# Mutating a nanobody against a YafQ family toxin

The target is a YafQ family toxin from a type II toxin-antitoxin system.

Target sequence: MTYTVHTTSKFERDIKRCKKRHLDINLLLETVEILKNTGSLPSQYHPHKLSGKYAGLWECHIQGDWLLIWSQDDTELILLFTDIGTHSDLF

Starting nanobody, numbered sequentially along the chain: QVQLVETGGGLVQPGGSLRLSCTASGYTFGDYAMNWVRQAPGKGLEWLSGISRDSILIYYVDSVKGRFTISRDNAKNTLYLQMNSLQPDDTAVYFCARALLFSTNIRALDYWGQGTQVTVSS

Backbone model:
């Protein structure tokens, strides 16, 4: 199954910041590709649902302390990427 | 008013290459994601590729991945599509289209060019 990918204004600002801090964008793109094609991630990414401020959204670890946050609609096959950054950036 | 004008289409033999350009006016080009979409004869619209405003996010459908390269020059308000290894089933009208934010969903596209014809035939 294949999901459509969307971003938010926040996500696009986050990416620019992460690129300046030398996040490997290829690792982000690999993570997005897996999600787009399967709707799930291997366990090494530690995917899980968030509570509190981001309740209902998913989070995973791309590399080290870099986190990716998205919403996922498995009925419409939509991935909406909302945030990327370190824990201190996002929380 | 927003205008998107595609150029660079034409007749090419199988295995050949073409470079499409899309010149934008009437808005701040660098604030928007841009996309290429095609429509083969008698077929529906097919989203091919998209590029975010700063070129950080780039995506291709599988059928063109490795053969097509999307790029943009925000200083020239121009979007490009380099098409290599063209085959007869690449024959279509090619459109550039704008979206506020990066998306692989054709429904996110708000303004479209008139299209340029690409014909791949011996």
């Amino acid at each position: 199954m294949t999901y459509t990918v969307h971003t938010t204004s926040k996500f696009e600002r986050d990416i620019k910041r992460c690129k300046k801090r030398h996040l490997d964008i290829n690792l982000l793109l690999e993570t997005v590709e897996i999600l787009k094609n399967t709707g799930s991630l291997p366990s090494q990414y530690h995917p899980h649902k968030l509570s509190g401020k981001y309740a209902g959204l998913w989070e995973c670890h791309i590399q080290g302390d870099w986190l990716l946050i998205w919403s996922q609609d498995d009925t419409e096959l939509i991935l909406l990427f909302t945030d990327i950054g370190t824990h201190s950036d996002l929380f | 008013q927003v205008q998107l004008v595609e150029t660079g289409g034409g007749l090419v033999q199988p295995g050949g290459s073409l470079r499409l350009s899309c010149t934008a006016s009437g808005y701040t080009f660098g604030d928007y994601a841009m996309n290429w979409v095609r429509q083969a004869p008698g077929k529906g619209l097919e989203w091919l590729s998209g590029i975010s405003r700063d070129s950080i996010l780039i995506y291709y459908v599988d059928s063109v991945k490795g053969r097509f390269t999307i790029s943009r020059d925000n200083a020239k308000n121009t979007l490009y599509l380099q098409m290599n290894s063209l085959q007869p089933d690449d024959t279509a009208v090619y459109f550039c289209a704008r979206a506020l934010l990066f998306s692989t969903n054709i429904r996110a596209l708000d303004y479209w060019g008139q299209g340029t014809q690409v014909t791949v035939s011996s």

All structures and binding effects here are computational predictions, not experimental measurements.

## 1. I56D

I56D is predicted to weaken binding. In CDR2, the isoleucine rests against target I15, K16, K19 and I25. Aspartate forms a salt bridge with K19, and binder D54 gains one with target K16, but position 56 loses K16 and I25. Nonpolar coverage of this helical patch seems worth more than extra charge pairs.

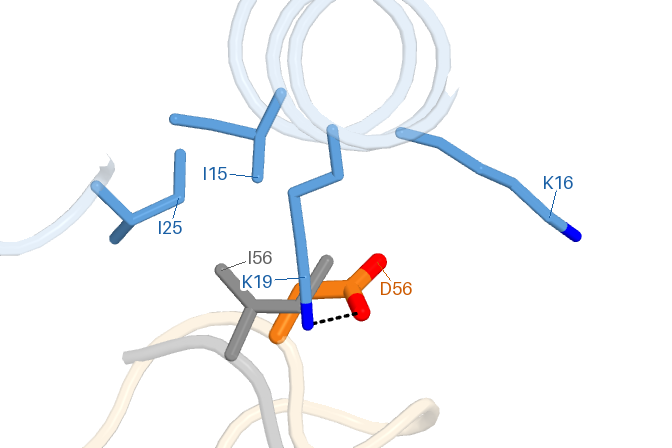
I56D, with the old side chain gray, the new one orange, and target I15, K16, K19 and I25 blue. In every panel, a dashed line is a polar contact in that particular model; the discussion ignores those that don't recur across predictions.

## 2. N105S

With N105S, predicted affinity is much higher. The CDR3 asparagine lies against target strand residues T4 and H6, whereas serine touches only T4. A smaller side chain may let the loop settle more comfortably, though the contacts alone do not explain so large a gain. N105S enters the parent sequence, on which the next mutations are made.

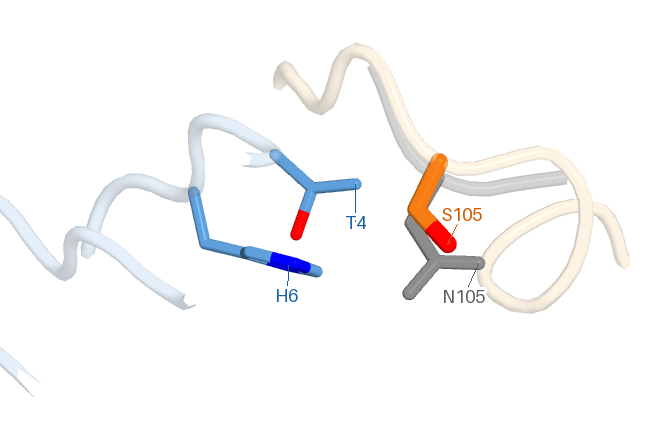
N105S beside target T4 and H6.

## 3. L101Y + R107G

Predicted binding is much weaker with L101Y + R107G, both in CDR3. Tyrosine extends leucine's contact with target T8 to T7 and S9, but binder T104 loses its packing against target V5. Position 107 has no lasting target contact before or after. Tyrosine's bulk or glycine's flexibility could be unsettling the loop.

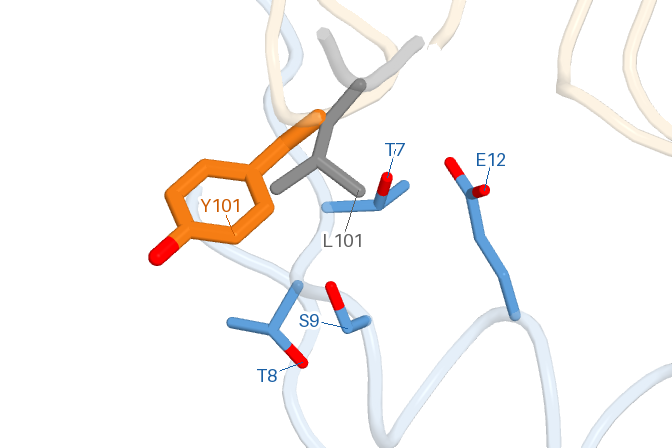
L101Y beside target T7, T8, S9 and E12.

## 4. Y59M + L101E

Y59M + L101E gives higher predicted affinity. In CDR2, methionine gives up tyrosine's hydrogen bond to target E33, keeps K36 and reaches the nonpolar V5 and V32. In CDR3, glutamate lies against target T7 and T8 and hydrogen-bonds to S9, while binder R53 gains a salt bridge with target E12. Both replacements plausibly suit their surroundings, but neither can be credited alone. Both join the parent sequence.

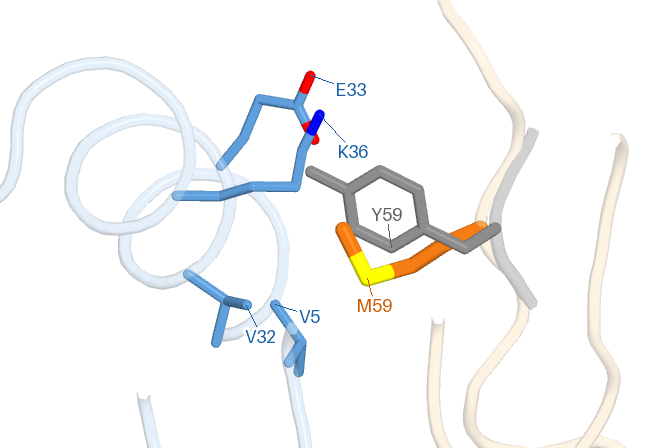
Y59M among target V5, V32, E33 and K36.

## 5. F102P

F102P is predicted to weaken binding sharply. This CDR3 residue uses its backbone to hydrogen-bond with target T7 and E12. Proline, which has no backbone NH, keeps the T7 bonds but loses the one to E12. Binder L57 and M59 also lose packing, suggesting that the disturbance spreads to CDR2.

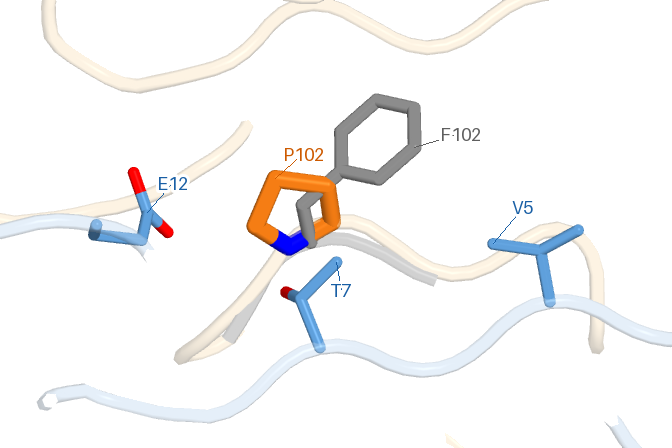
F102P near target V5, T7 and E12.

## 6. I56T + F102I

Predicted affinity is much lower for I56T + F102I. The smaller, more polar threonine keeps only target K19 from its patch. Isoleucine preserves the backbone bonds at 102, yet binder M59 loses target V32 and K36. Poorer coverage at 56 is a likely cost, although removing the ring at 102 may also matter.

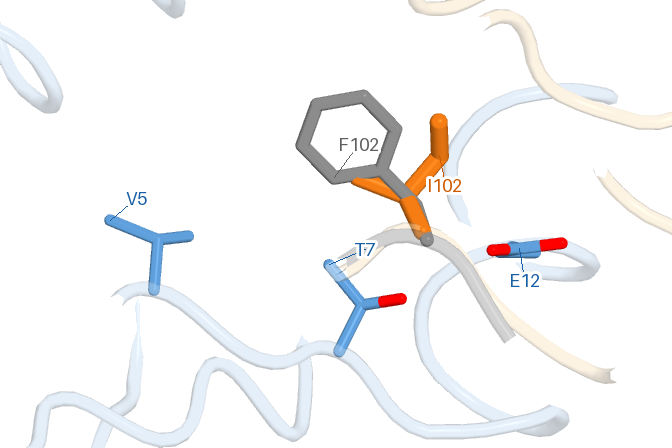
F102I near target V5, T7 and E12.

## 7. I56Y + M59V

I56Y + M59V lowers predicted affinity. Tyrosine retains target I15, K16 and K19 but misses I25, and the short valine touches K36 without reaching V5 or V32. A new salt bridge from binder framework residue D62 to target K36 apparently cannot offset the lost hydrophobic contacts.

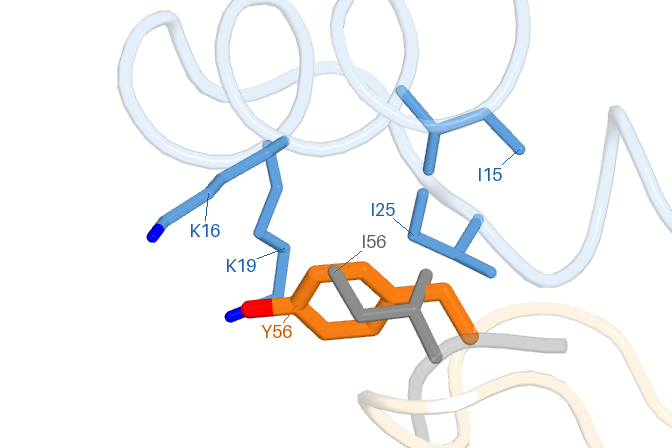
I56Y against target I15, K16, K19 and I25.

## 8. S52R

S52R makes predicted binding much weaker. The CDR2 serine only grazes target E12, so arginine might seem to offer a salt bridge. However, the mutant cannot be placed reliably on the target. There may be too little room for arginine, but no dependable contacts show this.

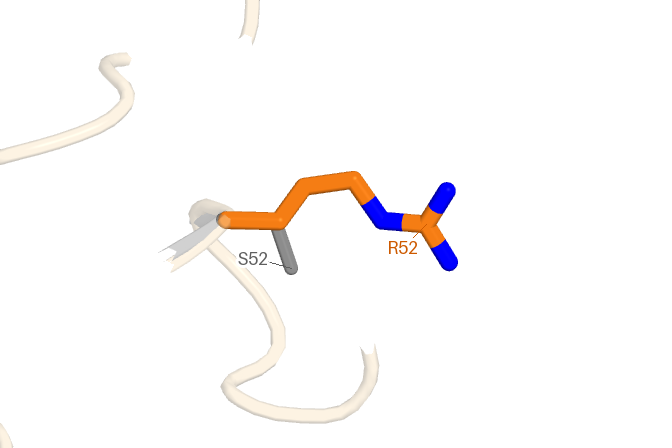
S52R, with the old binder overlaid on the new pose and no target residue near enough to draw.

## 9. E101A + T104Y

For E101A + T104Y, predicted affinity is far lower. In the parent sequence, E101 hydrogen-bonds to target S9, and T104, also in CDR3, pairs with the backbone of target V5. Alanine cannot make the S9 bond, and tyrosine may crowd the pairing. The mutant's placement is uncertain, so both explanations are tentative.

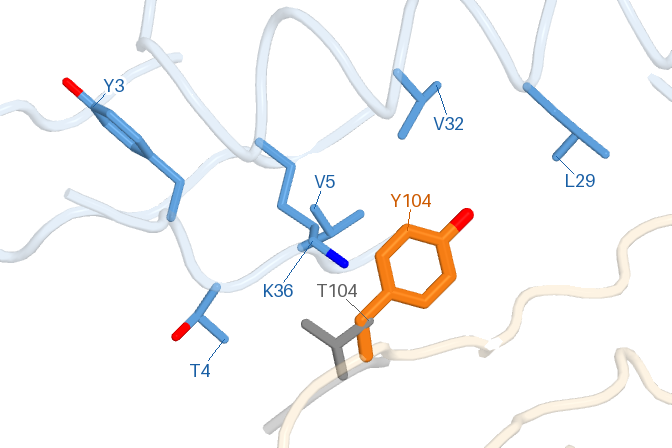
T104Y with target Y3, T4, V5, L29, V32 and K36.

## 10. D54F + S105T

D54F + S105T is predicted to weaken binding. In CDR2, phenylalanine rests on target K16, which aspartate scarcely reaches. Threonine only brushes target T4 and H6, and binder S103 loses its hydrogen bonds to target V5 and H6. This fits a preference for a very small residue at 105, though D54F could share the blame.

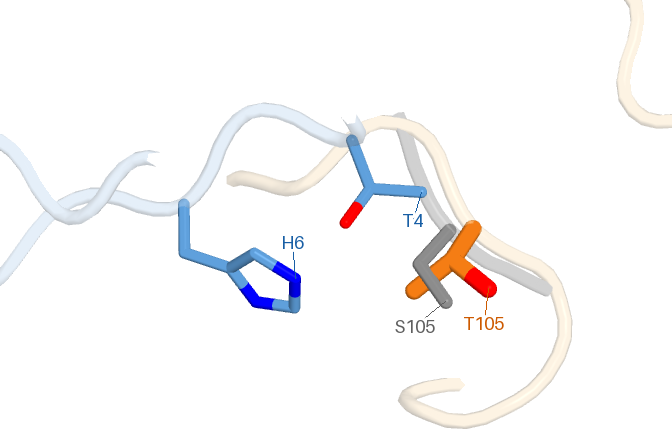
S105T beside target T4 and H6.

## 11. I58Y

I58Y leaves predicted affinity essentially unchanged. The CDR2 tyrosine settles against target L29, which isoleucine hardly contacts, while binder M59 exchanges target V5 for E33. Gain and loss may cancel, and the parent sequence keeps I58.

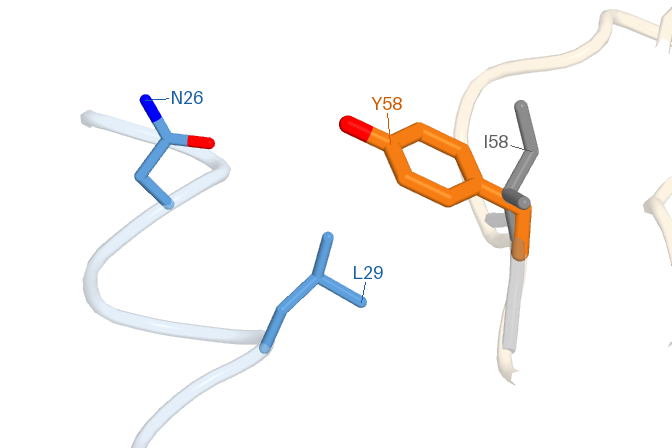
I58Y near target N26 and L29.

## 12. R53T

Predicted binding is weaker with R53T. The CDR2 arginine forms a salt bridge with target E12, which short, neutral threonine cannot replace. Binder F102 and S103 each lose a hydrogen bond too, so the charge pair may help hold CDR3 in position.

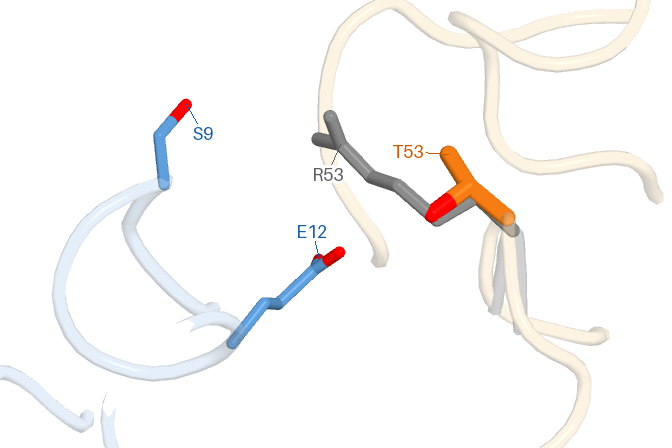
R53T near target S9 and E12.

## 13. S103H

S103H lowers predicted affinity. The CDR3 serine hydrogen-bonds to target H6 and the V5 backbone, whereas histidine simply leans on H6. Binder E101 gains hydrogen bonds, but F102 loses one to target T7. The ring probably fits poorly so close to the strand.

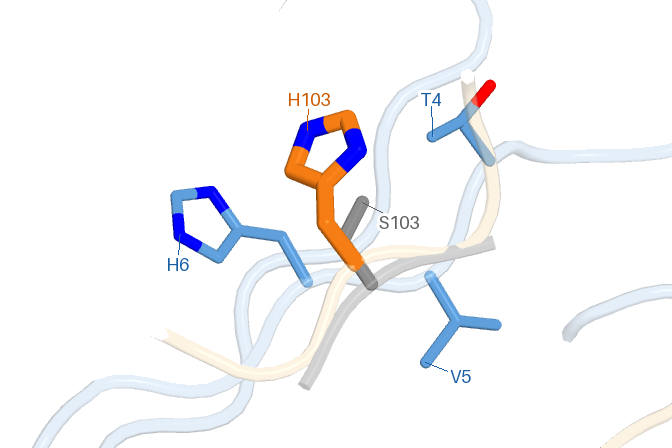
S103H beside target T4, V5 and H6.

## 14. I58M + S103F

With I58M + S103F, predicted binding is weaker. Methionine finds no stable partner, while phenylalanine touches target T4, V5, H6 and I78. That broad contact replaces serine's hydrogen bonds, and binder F102 again loses a bond to target T7. The resemblance to S103H points to bulk at 103, without ruling out I58M.

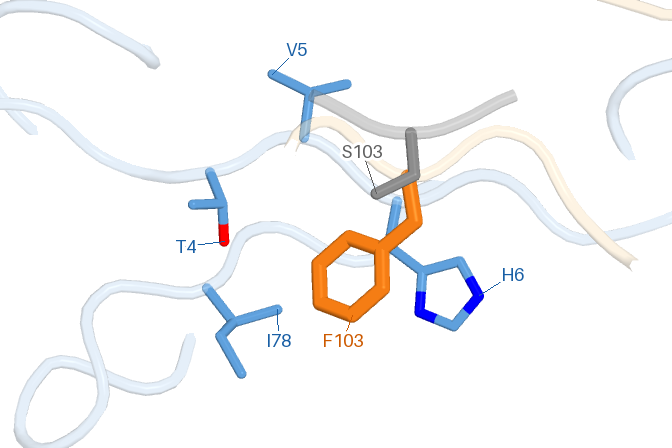
S103F among target T4, V5, H6 and I78.

## 15. L100P + S103G

L100P + S103G is predicted to strengthen binding. Neither leucine nor proline at 100 steadily contacts the target, and glycine gives up serine's hydrogen bonds, only skimming target V5 and H6. The contacts do not explain the gain. Proline may restrain CDR3, or glycine may allow a better backbone shape. Both mutations enter the parent sequence.

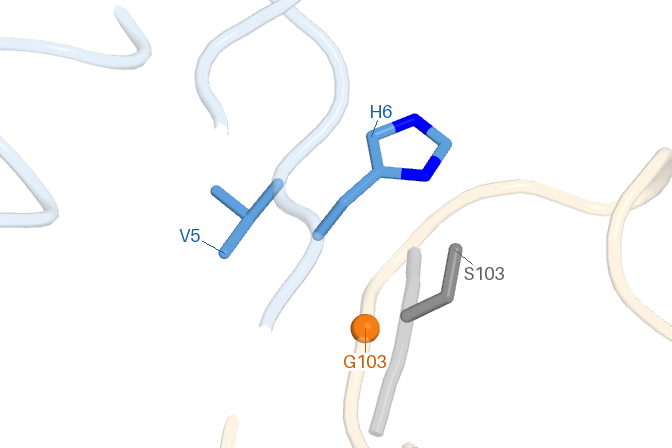
S103G beside target V5 and H6.

## 16. I56Q + T104I

I56Q + T104I gives much lower predicted affinity. No trustworthy bound arrangement emerges, so the reasons can only be inferred. Glutamine brings a polar amide where isoleucine covers target I15 and I25. At 104, isoleucine lacks the hydroxyl with which threonine can bond to the target V5 backbone.

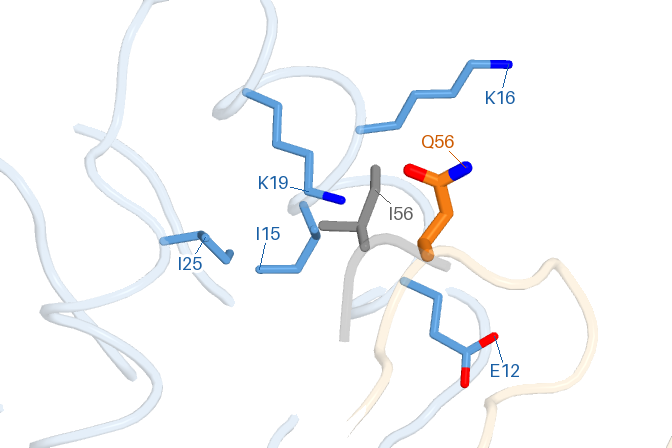
I56Q with target E12, I15, K16, K19 and I25.

## 17. I56Y + F102L

Predicted binding is far weaker with I56Y + F102L. Tyrosine again misses target I25. Leucine keeps the backbone bonds at 102, but binder M59 loses target V32 and K36, as in every design that replaces F102. The phenyl ring may help orient the binder, though this pair does not isolate its role.

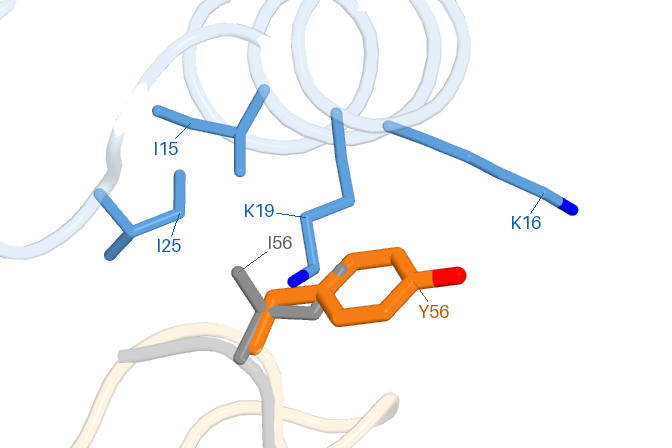
I56Y against target I15, K16, K19 and I25.

## What this target wants from a binder

Design 15 is the best overall. It carries Y59M + L100P + L101E + S103G + N105S, and its predicted affinity is much higher than that of the starting nanobody, with a confidently modelled interface.

Final sequence: QVQLVETGGGLVQPGGSLRLSCTASGYTFGDYAMNWVRQAPGKGLEWLSGISRDSILIMYVDSVKGRFTISRDNAKNTLYLQMNSLQPDDTAVYFCARAPEFGTSIRALDYWGQGTQVTVSS

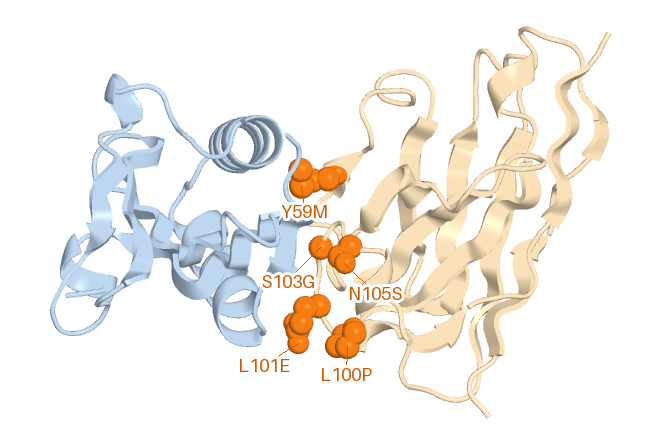
The final complex, with the target pale blue, the binder pale orange and the mutated side chains as orange spheres.

On the target's helices, the predictions favor aliphatic CDR2 side chains: I56 against target I15, I25, K16 and K19, L57 against target I15, and M59 reaching target V32 and K36. Positive residues complement the acidic sites, with binder R53 paired to target E12 and binder K65, never varied here, paired to target E33.

Along the target's strand, they favor a close CDR3 backbone fit, with binder F102 and T104 bonded to target T7 and V5, respectively. Very small residues suit binder positions 103 and 105, and E101 supplies a hydrogen bond to target S9. Binder M59 with E101, and P100 with G103, are supported as improvements only in pairs.

The predictions argue against polar or aromatic replacements at binder position 56, arginine at 52, rings at 103, and replacing R53, F102 or T104, although several of these were seen only alongside another mutation. Extra contacts are generally not favored when they cost the existing hydrophobic packing or disturb the fit along the strand.